# Fitting a nanobody to a charged helix-turn-helix surface

A surface crowded with charges is an awkward thing to bind. Its side chains are already comfortable in water, and an acid placed to meet one lysine may land beside a glutamate. Our site, on an HTH merR-type domain-containing protein from Lactobacillus, mixes basic and acidic residues with a few hydrophobic ones across helices and loops.

The target sequence: MTKYHIKDVSETMGISVYTLRYYEKIGVLSFVKRDENGVREFEPRDLVTLNTIECLKKTDMPLKDIKNYLNLIDDGISSADERLQMFVDQK

The starting nanobody: QVQLVESGGGLVQAGGSLRLSCAASGITFSDYDMAWYRQDPGKQRALVARIYTDGDTEYDDSVKGRFTISRDNAKNTVHLQMNSLKPEDTAVYYCNAVNDYEGDAYWGQGTQVTVSS

Here is the predicted structure of the unmutated complex.
């Protein structure tokens, strides 16, 4: 499985390192694991999640709601209606 | 040549205090998140405390309220103030430096902390 570091993520996705560090501080990056040396390792699915975060930001969704949406992803299909309702309410 | 040198370990009675220090050379210290890890015999290293480049901290639950991590970027040092020590705090403590941006990580050689009952 290909692994990325913050530099690679920033260059690949056009998200500043400052923004990525901020996401880490507010708990938005809690899904990203650290290796045995304490270095964050992003997987391809983490990049998909980051793209989702960026898309939600463009709809002016508050960061607290983005965090809630990300937590619902862990619940799988059973939370799909809740995620859809969040988008409906955003309109 | 990157070096992390720990000091301040030793033998202390339960309830006592120790202050660990880690001196860094060969890195741009302000770019590194600094951490203390512990290692028990036969186990993997476990995070004790981390201090980020901006001064934010995180702690293992077992040490919250008793340990305080701090950094001095002017002296290239990180410290761990260990208060209210317990026998279960006995371990080898390692200094760790990480630059997530570059993917760099470095370790010190460790300092022994022994807490007697």
């Amino acid at each position: 499985m290909t692994k990325y570091h913050i530099k690679d993520v920033s260059e690949t996705m056009g998200i500043s390192v400052y923004t990525l560090r901020y996401y880490e501080k507010i708990g938005v990056l809690s899904f990203v694991k650290r290796d045995e040396n304490g270095v964050r390792e992003f997987e391809p699915r983490d990049l998909v999640t980051l793209n989702t975060i960026e898309c939600l930001k463009k709809t002016d969704m508050p960061l607290k709601d983005i965090k809630n949406y990300l937590n619902l992803i862990d619940d799988g299909i059973s939370s799909a209606d809740e995620r859809l309702q969040m988008f409906v309410d955003q309109k | 040549q990157v070096q992390l040198v720990e000091s301040g370990g030793g033998l202390v009675q339960a309830g006592g205090s120790l202050r660990l220090s880690c001196a860094a050379s060969g890195i741009t210290f302000s770019d590194y998140d600094m951490a203390w890890y512990r290692q028990d015999p036969g186990k993997q290293r476990a995070l004790v405390a981390r201090i980020y480049t901006d001064g934010d901290t995180e702690y293992d639950d077992s040490v919250k309220g008793r340990f305080t991590i701090s950094r001095d970027n002017a002296k290239n040092t990180v410290h761990l103030q260990m208060n209210s020590l317990k026998p279960e705090d006995t371990a080898v403590y390692y200094c760790n430096a990480v630059n997530d941006y570059e993917g760099d990580a470095y370790w010190g050689q460790g300092t022994q902390v022994t807490v007697s009952s």

Every structure and binding outcome here is a computational prediction, not a measurement. Numbering runs sequentially along each chain, without an antibody scheme. A script picks the replacements, all in the nanobody, and each mutant is built on and compared with the best design so far.

## 1. Positions 100, 103 and 105

Would changing aspartate 100 to glutamate, glycine 103 to arginine and alanine 105 to glycine, all in CDR3, be a gain or a loss for binding? A predicted gain, and all three carry forward.

The pose shifts. Asp100 paired with the target's Arg34, whereas the longer Glu100 pairs with Arg40, keeping a hydrogen bond to its backbone. Arg103 reaches where glycine could not, lying against the target's His5 and forming a salt bridge with Asp8. Gly105 largely gives up contact with the target's Asn37. The new ion pairs plausibly help, but no single replacement can take credit.

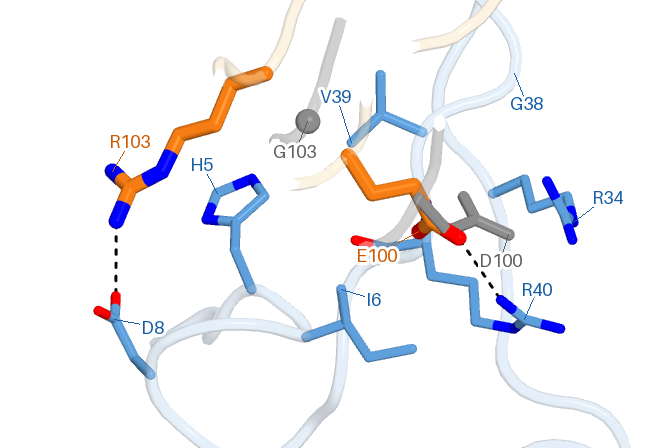
Aspartate 100 to glutamate and glycine 103 to arginine near the target's His5, Asp8, Arg34 and Arg40, with old side chains gray, new ones orange and target residues blue. Only one of the repeated predictions is pictured each time, with dashes for its possible hydrogen bonds; some don't hold up in repeat predictions, and the text doesn't count them.

## 2. Position 106

Should tyrosine 106 to tryptophan be considered a gain-of-binding variant? No, predicted binding is neutral, so tyrosine stays.

Either ring at this CDR3 position only grazes the target's Asn37, so the extra bulk probably has nothing to grip.

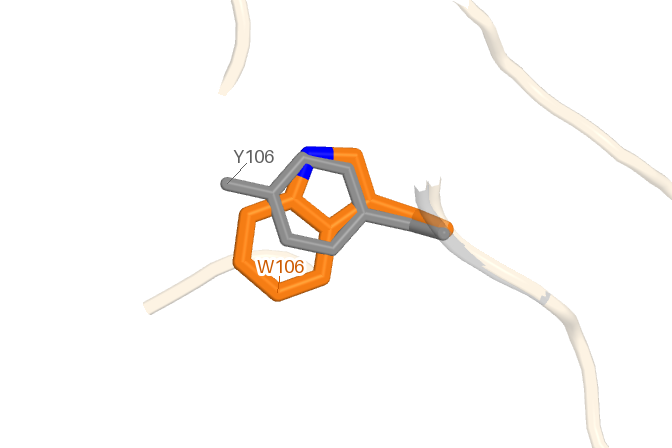
Tyrosine 106 to tryptophan, with no target residue near enough to draw.

## 3. Positions 100 and 101

Is the binder improved by glutamate 100 to alanine with tyrosine 101 to leucine? It appears not; modelled binding worsens.

Alanine loses both the salt bridge and the backbone hydrogen bond to the target's Arg40. Tyr101 lay against the target's Lys7 and Val17, while leucine keeps only Lys7, and the pose moves. The lost polar anchor is a likely cost, though this mutant cannot separate the two replacements.

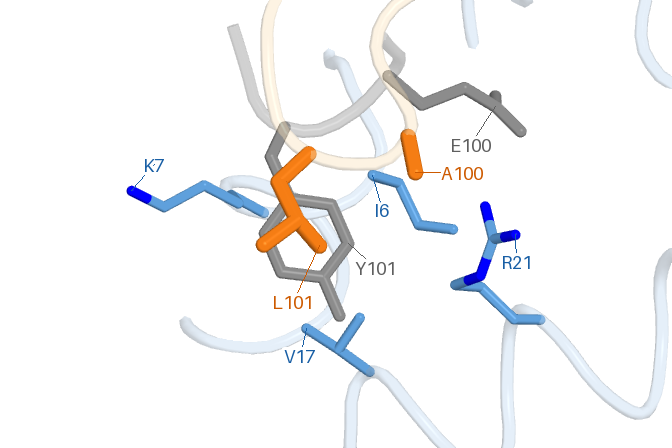
Glutamate 100 to alanine and tyrosine 101 to leucine near the target's Ile6, Lys7 and Val17, with the old binder laid onto the new pose.

## 4. Positions 50 and 56

Does arginine 50 to glutamate with aspartate 56 to leucine weaken or strengthen binding? Neither; the prediction is steady, and the pair is dropped.

In CDR2, Arg50 sat near the like charge of the target's Arg34, while Glu50 bridges to both Arg34 and Arg40. Leu56, however, trades salt bridges with the target's Arg21 and Lys25 for contact with Tyr18. The changes may simply cancel.

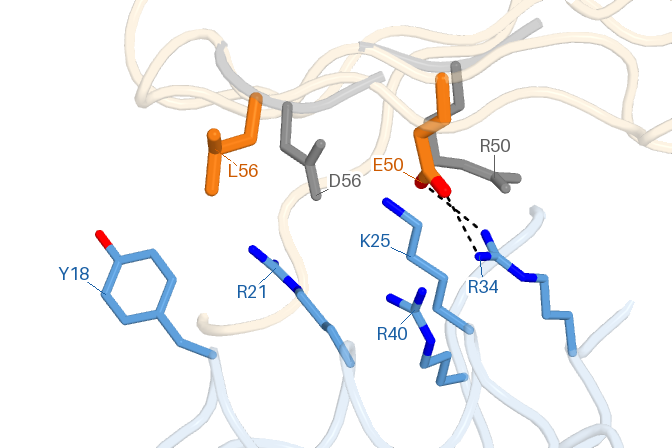
Arginine 50 to glutamate and aspartate 56 to leucine among the target's Tyr18, Arg21, Lys25, Arg34 and Arg40.

## 5. Positions 50, 98 and 101

Would arginine 50 to phenylalanine, valine 98 to histidine and tyrosine 101 to phenylalanine be a gain or a loss? A large predicted loss.

The mutant finds no reliable binding position, so its contacts cannot be read. Val98 had nestled against the target's Gly38 and Val39, where a bulkier, polar histidine may fit poorly, but that is a guess.

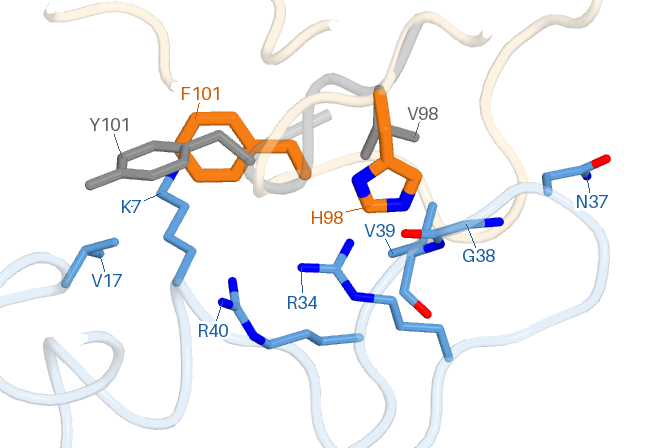
Valine 98 to histidine and tyrosine 101 to phenylalanine, laid onto the earlier pose near the target's Lys7, Val17, Gly38 and Val39.

## 6. Positions 103 and 106

Does arginine 103 to phenylalanine with tyrosine 106 to tryptophan make a gain-of-binding variant? No, it is predicted to lose binding.

Phenylalanine still meets the target's His5 but cannot pair with Asp8. Since Trp106 alone was neutral and remains peripheral, the missing salt bridge is the likely cause.

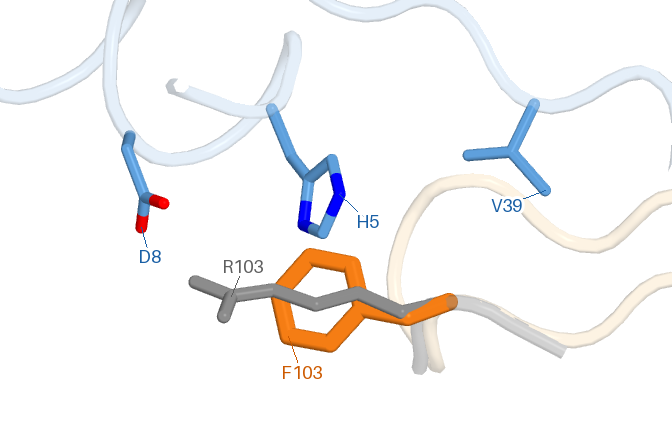
Arginine 103 to phenylalanine beside the target's His5, Asp8 and Val39.

## 7. Positions 52, 56 and 105

Is the binder improved by tyrosine 52 to isoleucine, aspartate 56 to threonine and glycine 105 to proline? It appears not; predicted binding worsens sharply.

No dependable complex emerges. Tyr52 had rested on the target's Arg21 and hydrogen-bonded to Arg40, and Asp56 had supplied two salt bridges. The replacements remove those polar groups, and proline may also strain CDR3.

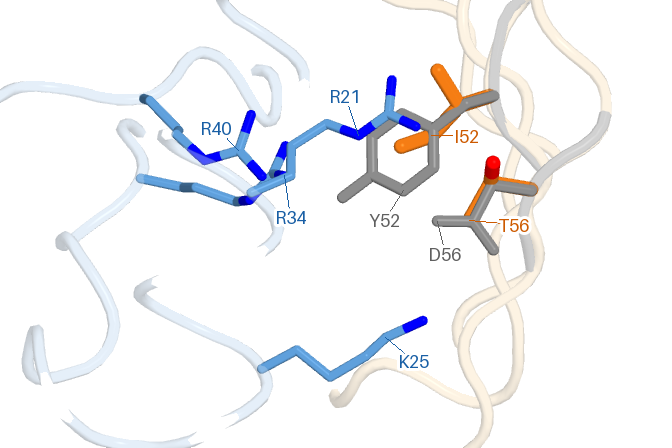
Tyrosine 52 to isoleucine and aspartate 56 to threonine, laid onto the earlier pose near the target's Arg21, Lys25 and Arg40.

## 8. Position 58

Does glutamate 58 to leucine weaken or strengthen binding? Neither; computed binding holds level, so glutamate stays.

Leucine removes a like charge near the target's Glu24 and just brushes Lys25. Nearby CDR2 residues swap partners, with the binder's Tyr52 turning from the target's Arg21 and Arg40 to Glu24, apparently an even exchange.

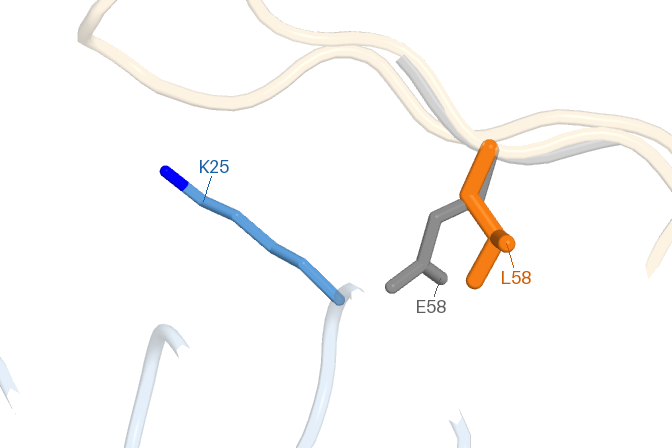
Glutamate 58 to leucine beside the target's Lys25, with the old binder laid onto the new pose.

## 9. Positions 54 and 101

Would aspartate 54 to leucine with tyrosine 101 to aspartate be a gain or a loss? A loss, in the prediction.

Leu54 forfeits a salt bridge with the target's Arg21 and finds no lasting partner. Asp101 might seem a match for the target's Lys7, yet it hardly reaches it and loses Val17. Either change could be responsible.

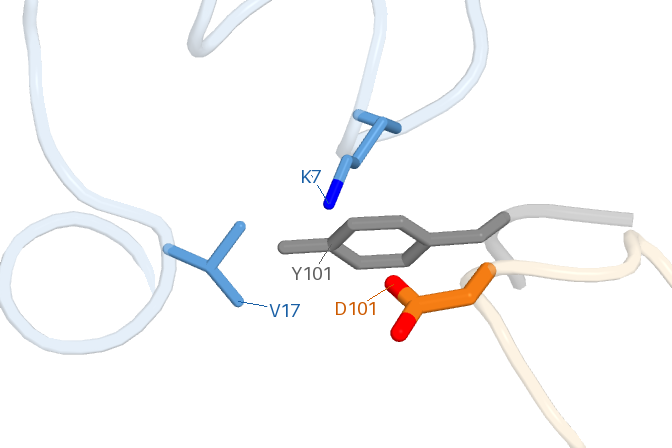
Tyrosine 101 to aspartate near the target's Lys7 and Val17.

## 10. Position 56

Should aspartate 56 to tyrosine be considered a gain-of-binding variant? Yes, it gains predicted binding and becomes the best design so far.

Salt bridges with the target's Arg21 and Lys25 give way to a ring lying against Lys25. The binder's Tyr52 moves onto the target's Glu24 and Lys25, while its Asp33 takes over pairing with Arg21. Lysine has a long hydrocarbon stem, and covering it with two rings may be worth more than exposed ion pairs.

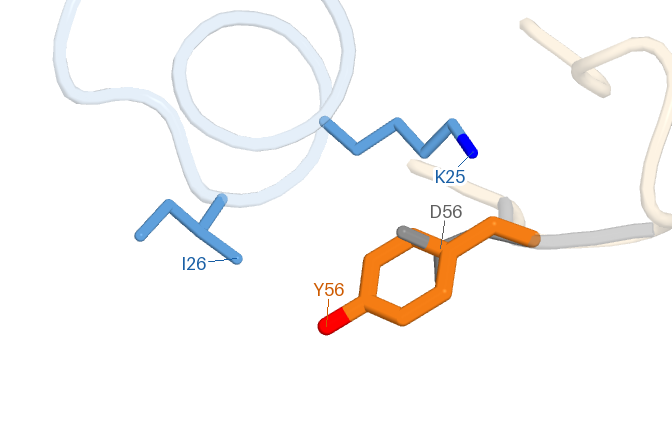
Aspartate 56 to tyrosine near the target's Lys25 and Ile26, with the old binder laid onto the new pose.

## 11. Position 102

Is the binder improved by glutamate 102 to leucine? It appears not; the prediction hardly changes, and glutamate stays.

Glu102 paired with the target's Lys7 in the starting design but now only skims it. Leucine makes no stable contact, so little seems to be at stake.

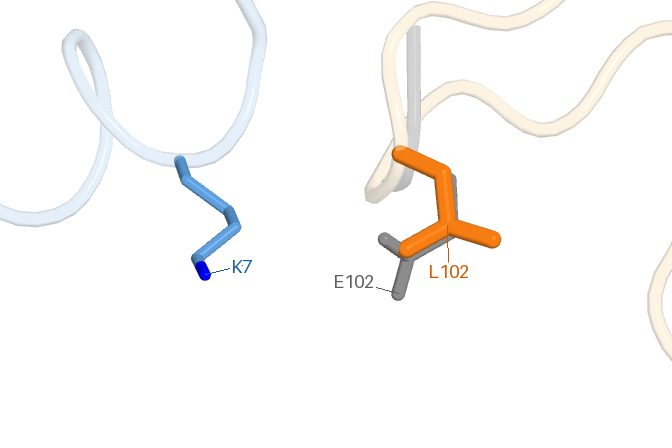
Glutamate 102 to leucine near the target's Lys7.

## 12. Positions 52, 56 and 105

Do tyrosine 52 to serine, tyrosine 56 to threonine and glycine 105 to valine weaken or strengthen binding? They greatly weaken it in the model.

Both rings leave the target's Lys25, although Thr56 hydrogen-bonds to it. Val105 meets the target's Asn37, but the pose shifts and the binder's Val98 loses Gly38 and Val39. Small polar groups seem a poor substitute for aromatic cover, though valine may share the blame.

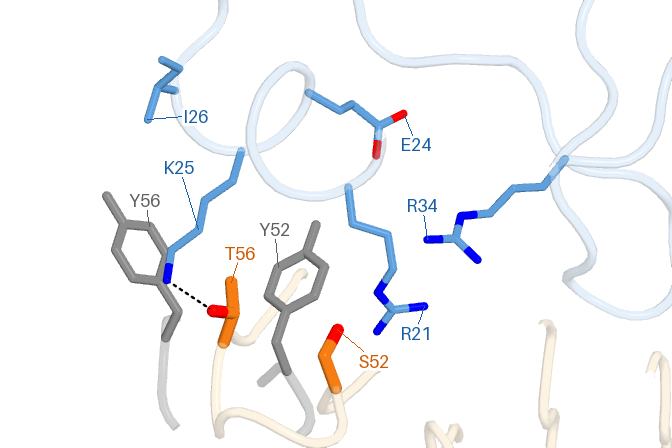
Tyrosine 52 to serine and tyrosine 56 to threonine near the target's Arg21, Glu24 and Lys25.

## 13. Positions 33, 50 and 52

Would aspartate 33 to arginine, arginine 50 to glycine and tyrosine 52 to phenylalanine be a gain or a loss? A large computed loss.

In CDR1, position 33 exchanges its salt bridge with the target's Arg21 for a like charge near Arg34. Gly50 makes no steady contact. Phe52 still touches the target's Glu24 but loses the hydrogen bond to it and the contact with Lys25. Any of these could contribute.

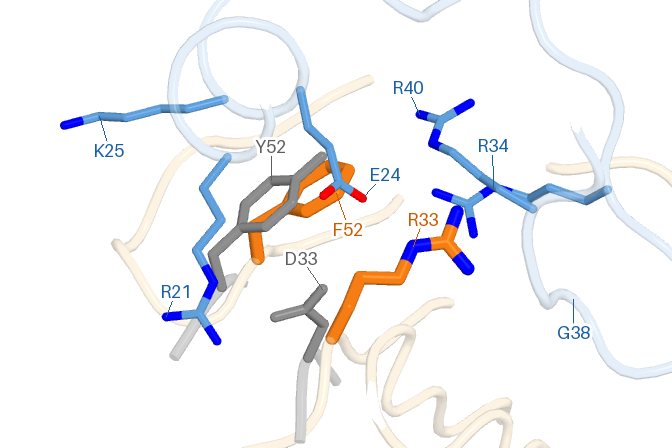
Tyrosine 52 to phenylalanine and aspartate 33 to arginine near the target's Arg21, Glu24, Lys25 and Arg34.

## 14. Positions 50, 52 and 56

Do arginine 50 to lysine, tyrosine 52 to asparagine and tyrosine 56 to threonine make a gain-of-binding variant? No, predicted binding falls steeply.

The docking is too uncertain to interpret. Lysine preserves the charge at 50, so suspicion falls on removing the two rings that covered the target's Lys25.

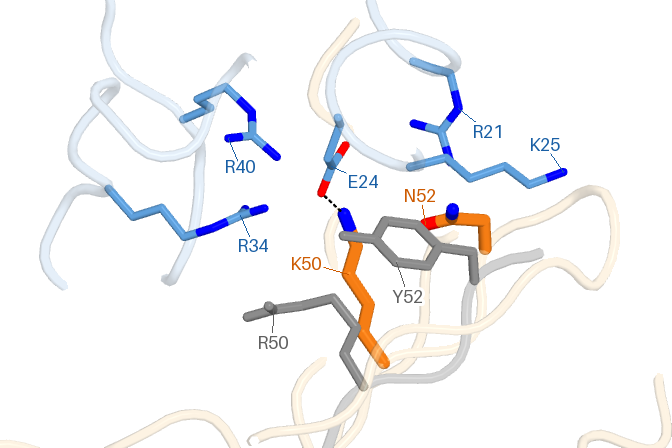
Tyrosine 52 to asparagine and arginine 50 to lysine near the target's Glu24, Lys25 and Arg34.

## 15. Positions 100, 103 and 105

Is the binder improved by glutamate 100 to aspartate, arginine 103 to proline and glycine 105 to alanine? It appears not; modelled binding worsens.

Glu100 had been pairing with the target's Arg34. Asp100 pairs with Arg21 and Arg40 instead and loses the hydrogen bond to Arg40's backbone. Ala105 regains the target's Asn37, while Pro103 keeps His5 but drops Asp8, echoing mutant 6.

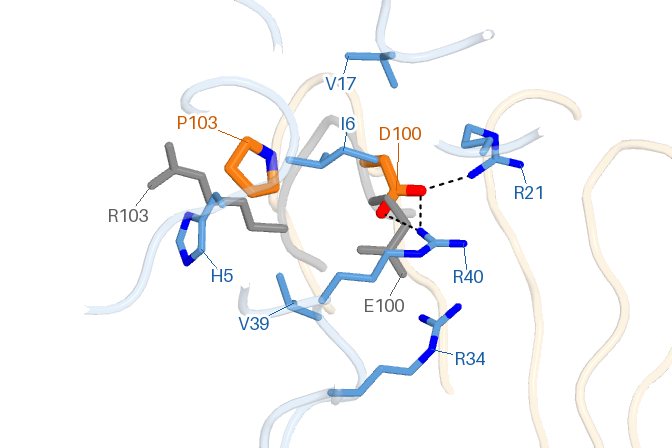
Glutamate 100 to aspartate and arginine 103 to proline near the target's His5, Arg21, Arg34 and Arg40.

## 16. Positions 53 and 101

Does threonine 53 to proline with tyrosine 101 to leucine weaken or strengthen binding? It strengthens predicted binding, and both are kept.

The contacts don't explain why. Position 53 only grazes the target's Arg21 either way, and Leu101 keeps Lys7 while losing Val17. Proline might stiffen CDR2 usefully. Leucine's presence here also suggests that Ala100 was the trouble in mutant 3.

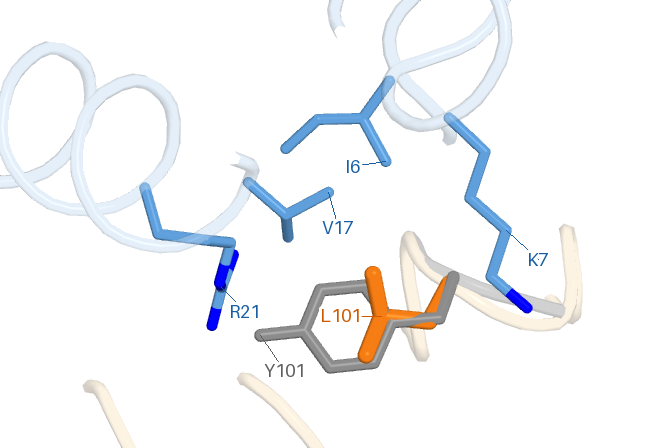
Tyrosine 101 to leucine near the target's Ile6, Lys7, Val17 and Arg21.

## What this target wants

Mutant 16 is the best overall, carrying Pro53, Tyr56, Glu100, Leu101, Arg103 and Gly105. It is predicted to bind far better than the start, with moderate confidence in its interface.

The final sequence: QVQLVESGGGLVQAGGSLRLSCAASGITFSDYDMAWYRQDPGKQRALVARIYPDGYTEYDDSVKGRFTISRDNAKNTVHLQMNSLKPEDTAVYYCNAVNELERDGYWGQGTQVTVSS

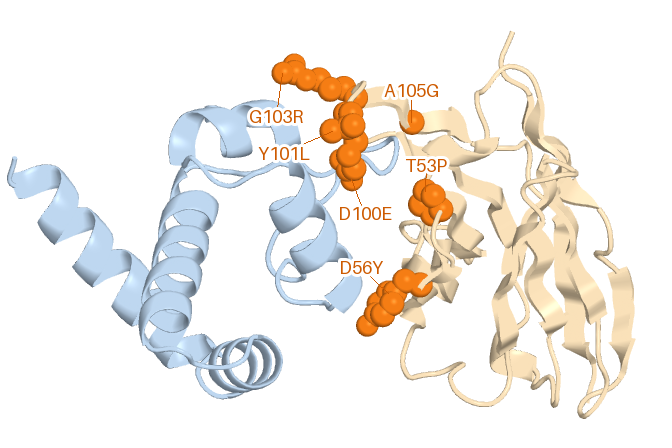
The final complex, with the target pale blue, the binder pale orange and side chains that differ from the start as orange spheres.

The predictions favor tyrosines at binder positions 52 and 56, covering the target's Lys25. Every mutant lacking Tyr52 fares far worse, though it is never replaced alone. They also favor Arg103 facing the target's Asp8, Glu100 engaging Arg34 and the Arg40 backbone, and acids at 33 and 54 opposite Arg21 and Lys25.

Among uncharged contacts, they favor leucine or tyrosine at 101 against the target's Lys7 and compact Val98 against Gly38 and Val39. The binder's Asn96 and framework Trp107 hold the target's Asn37, but go untested.

The changes to avoid, on these predictions, are shrinking the CDR2 rings, removing the charge at 100 or 103, and putting a positive charge at 33. Hydrophobic replacements at the peripheral positions 58, 102 and 106 appear to buy nothing.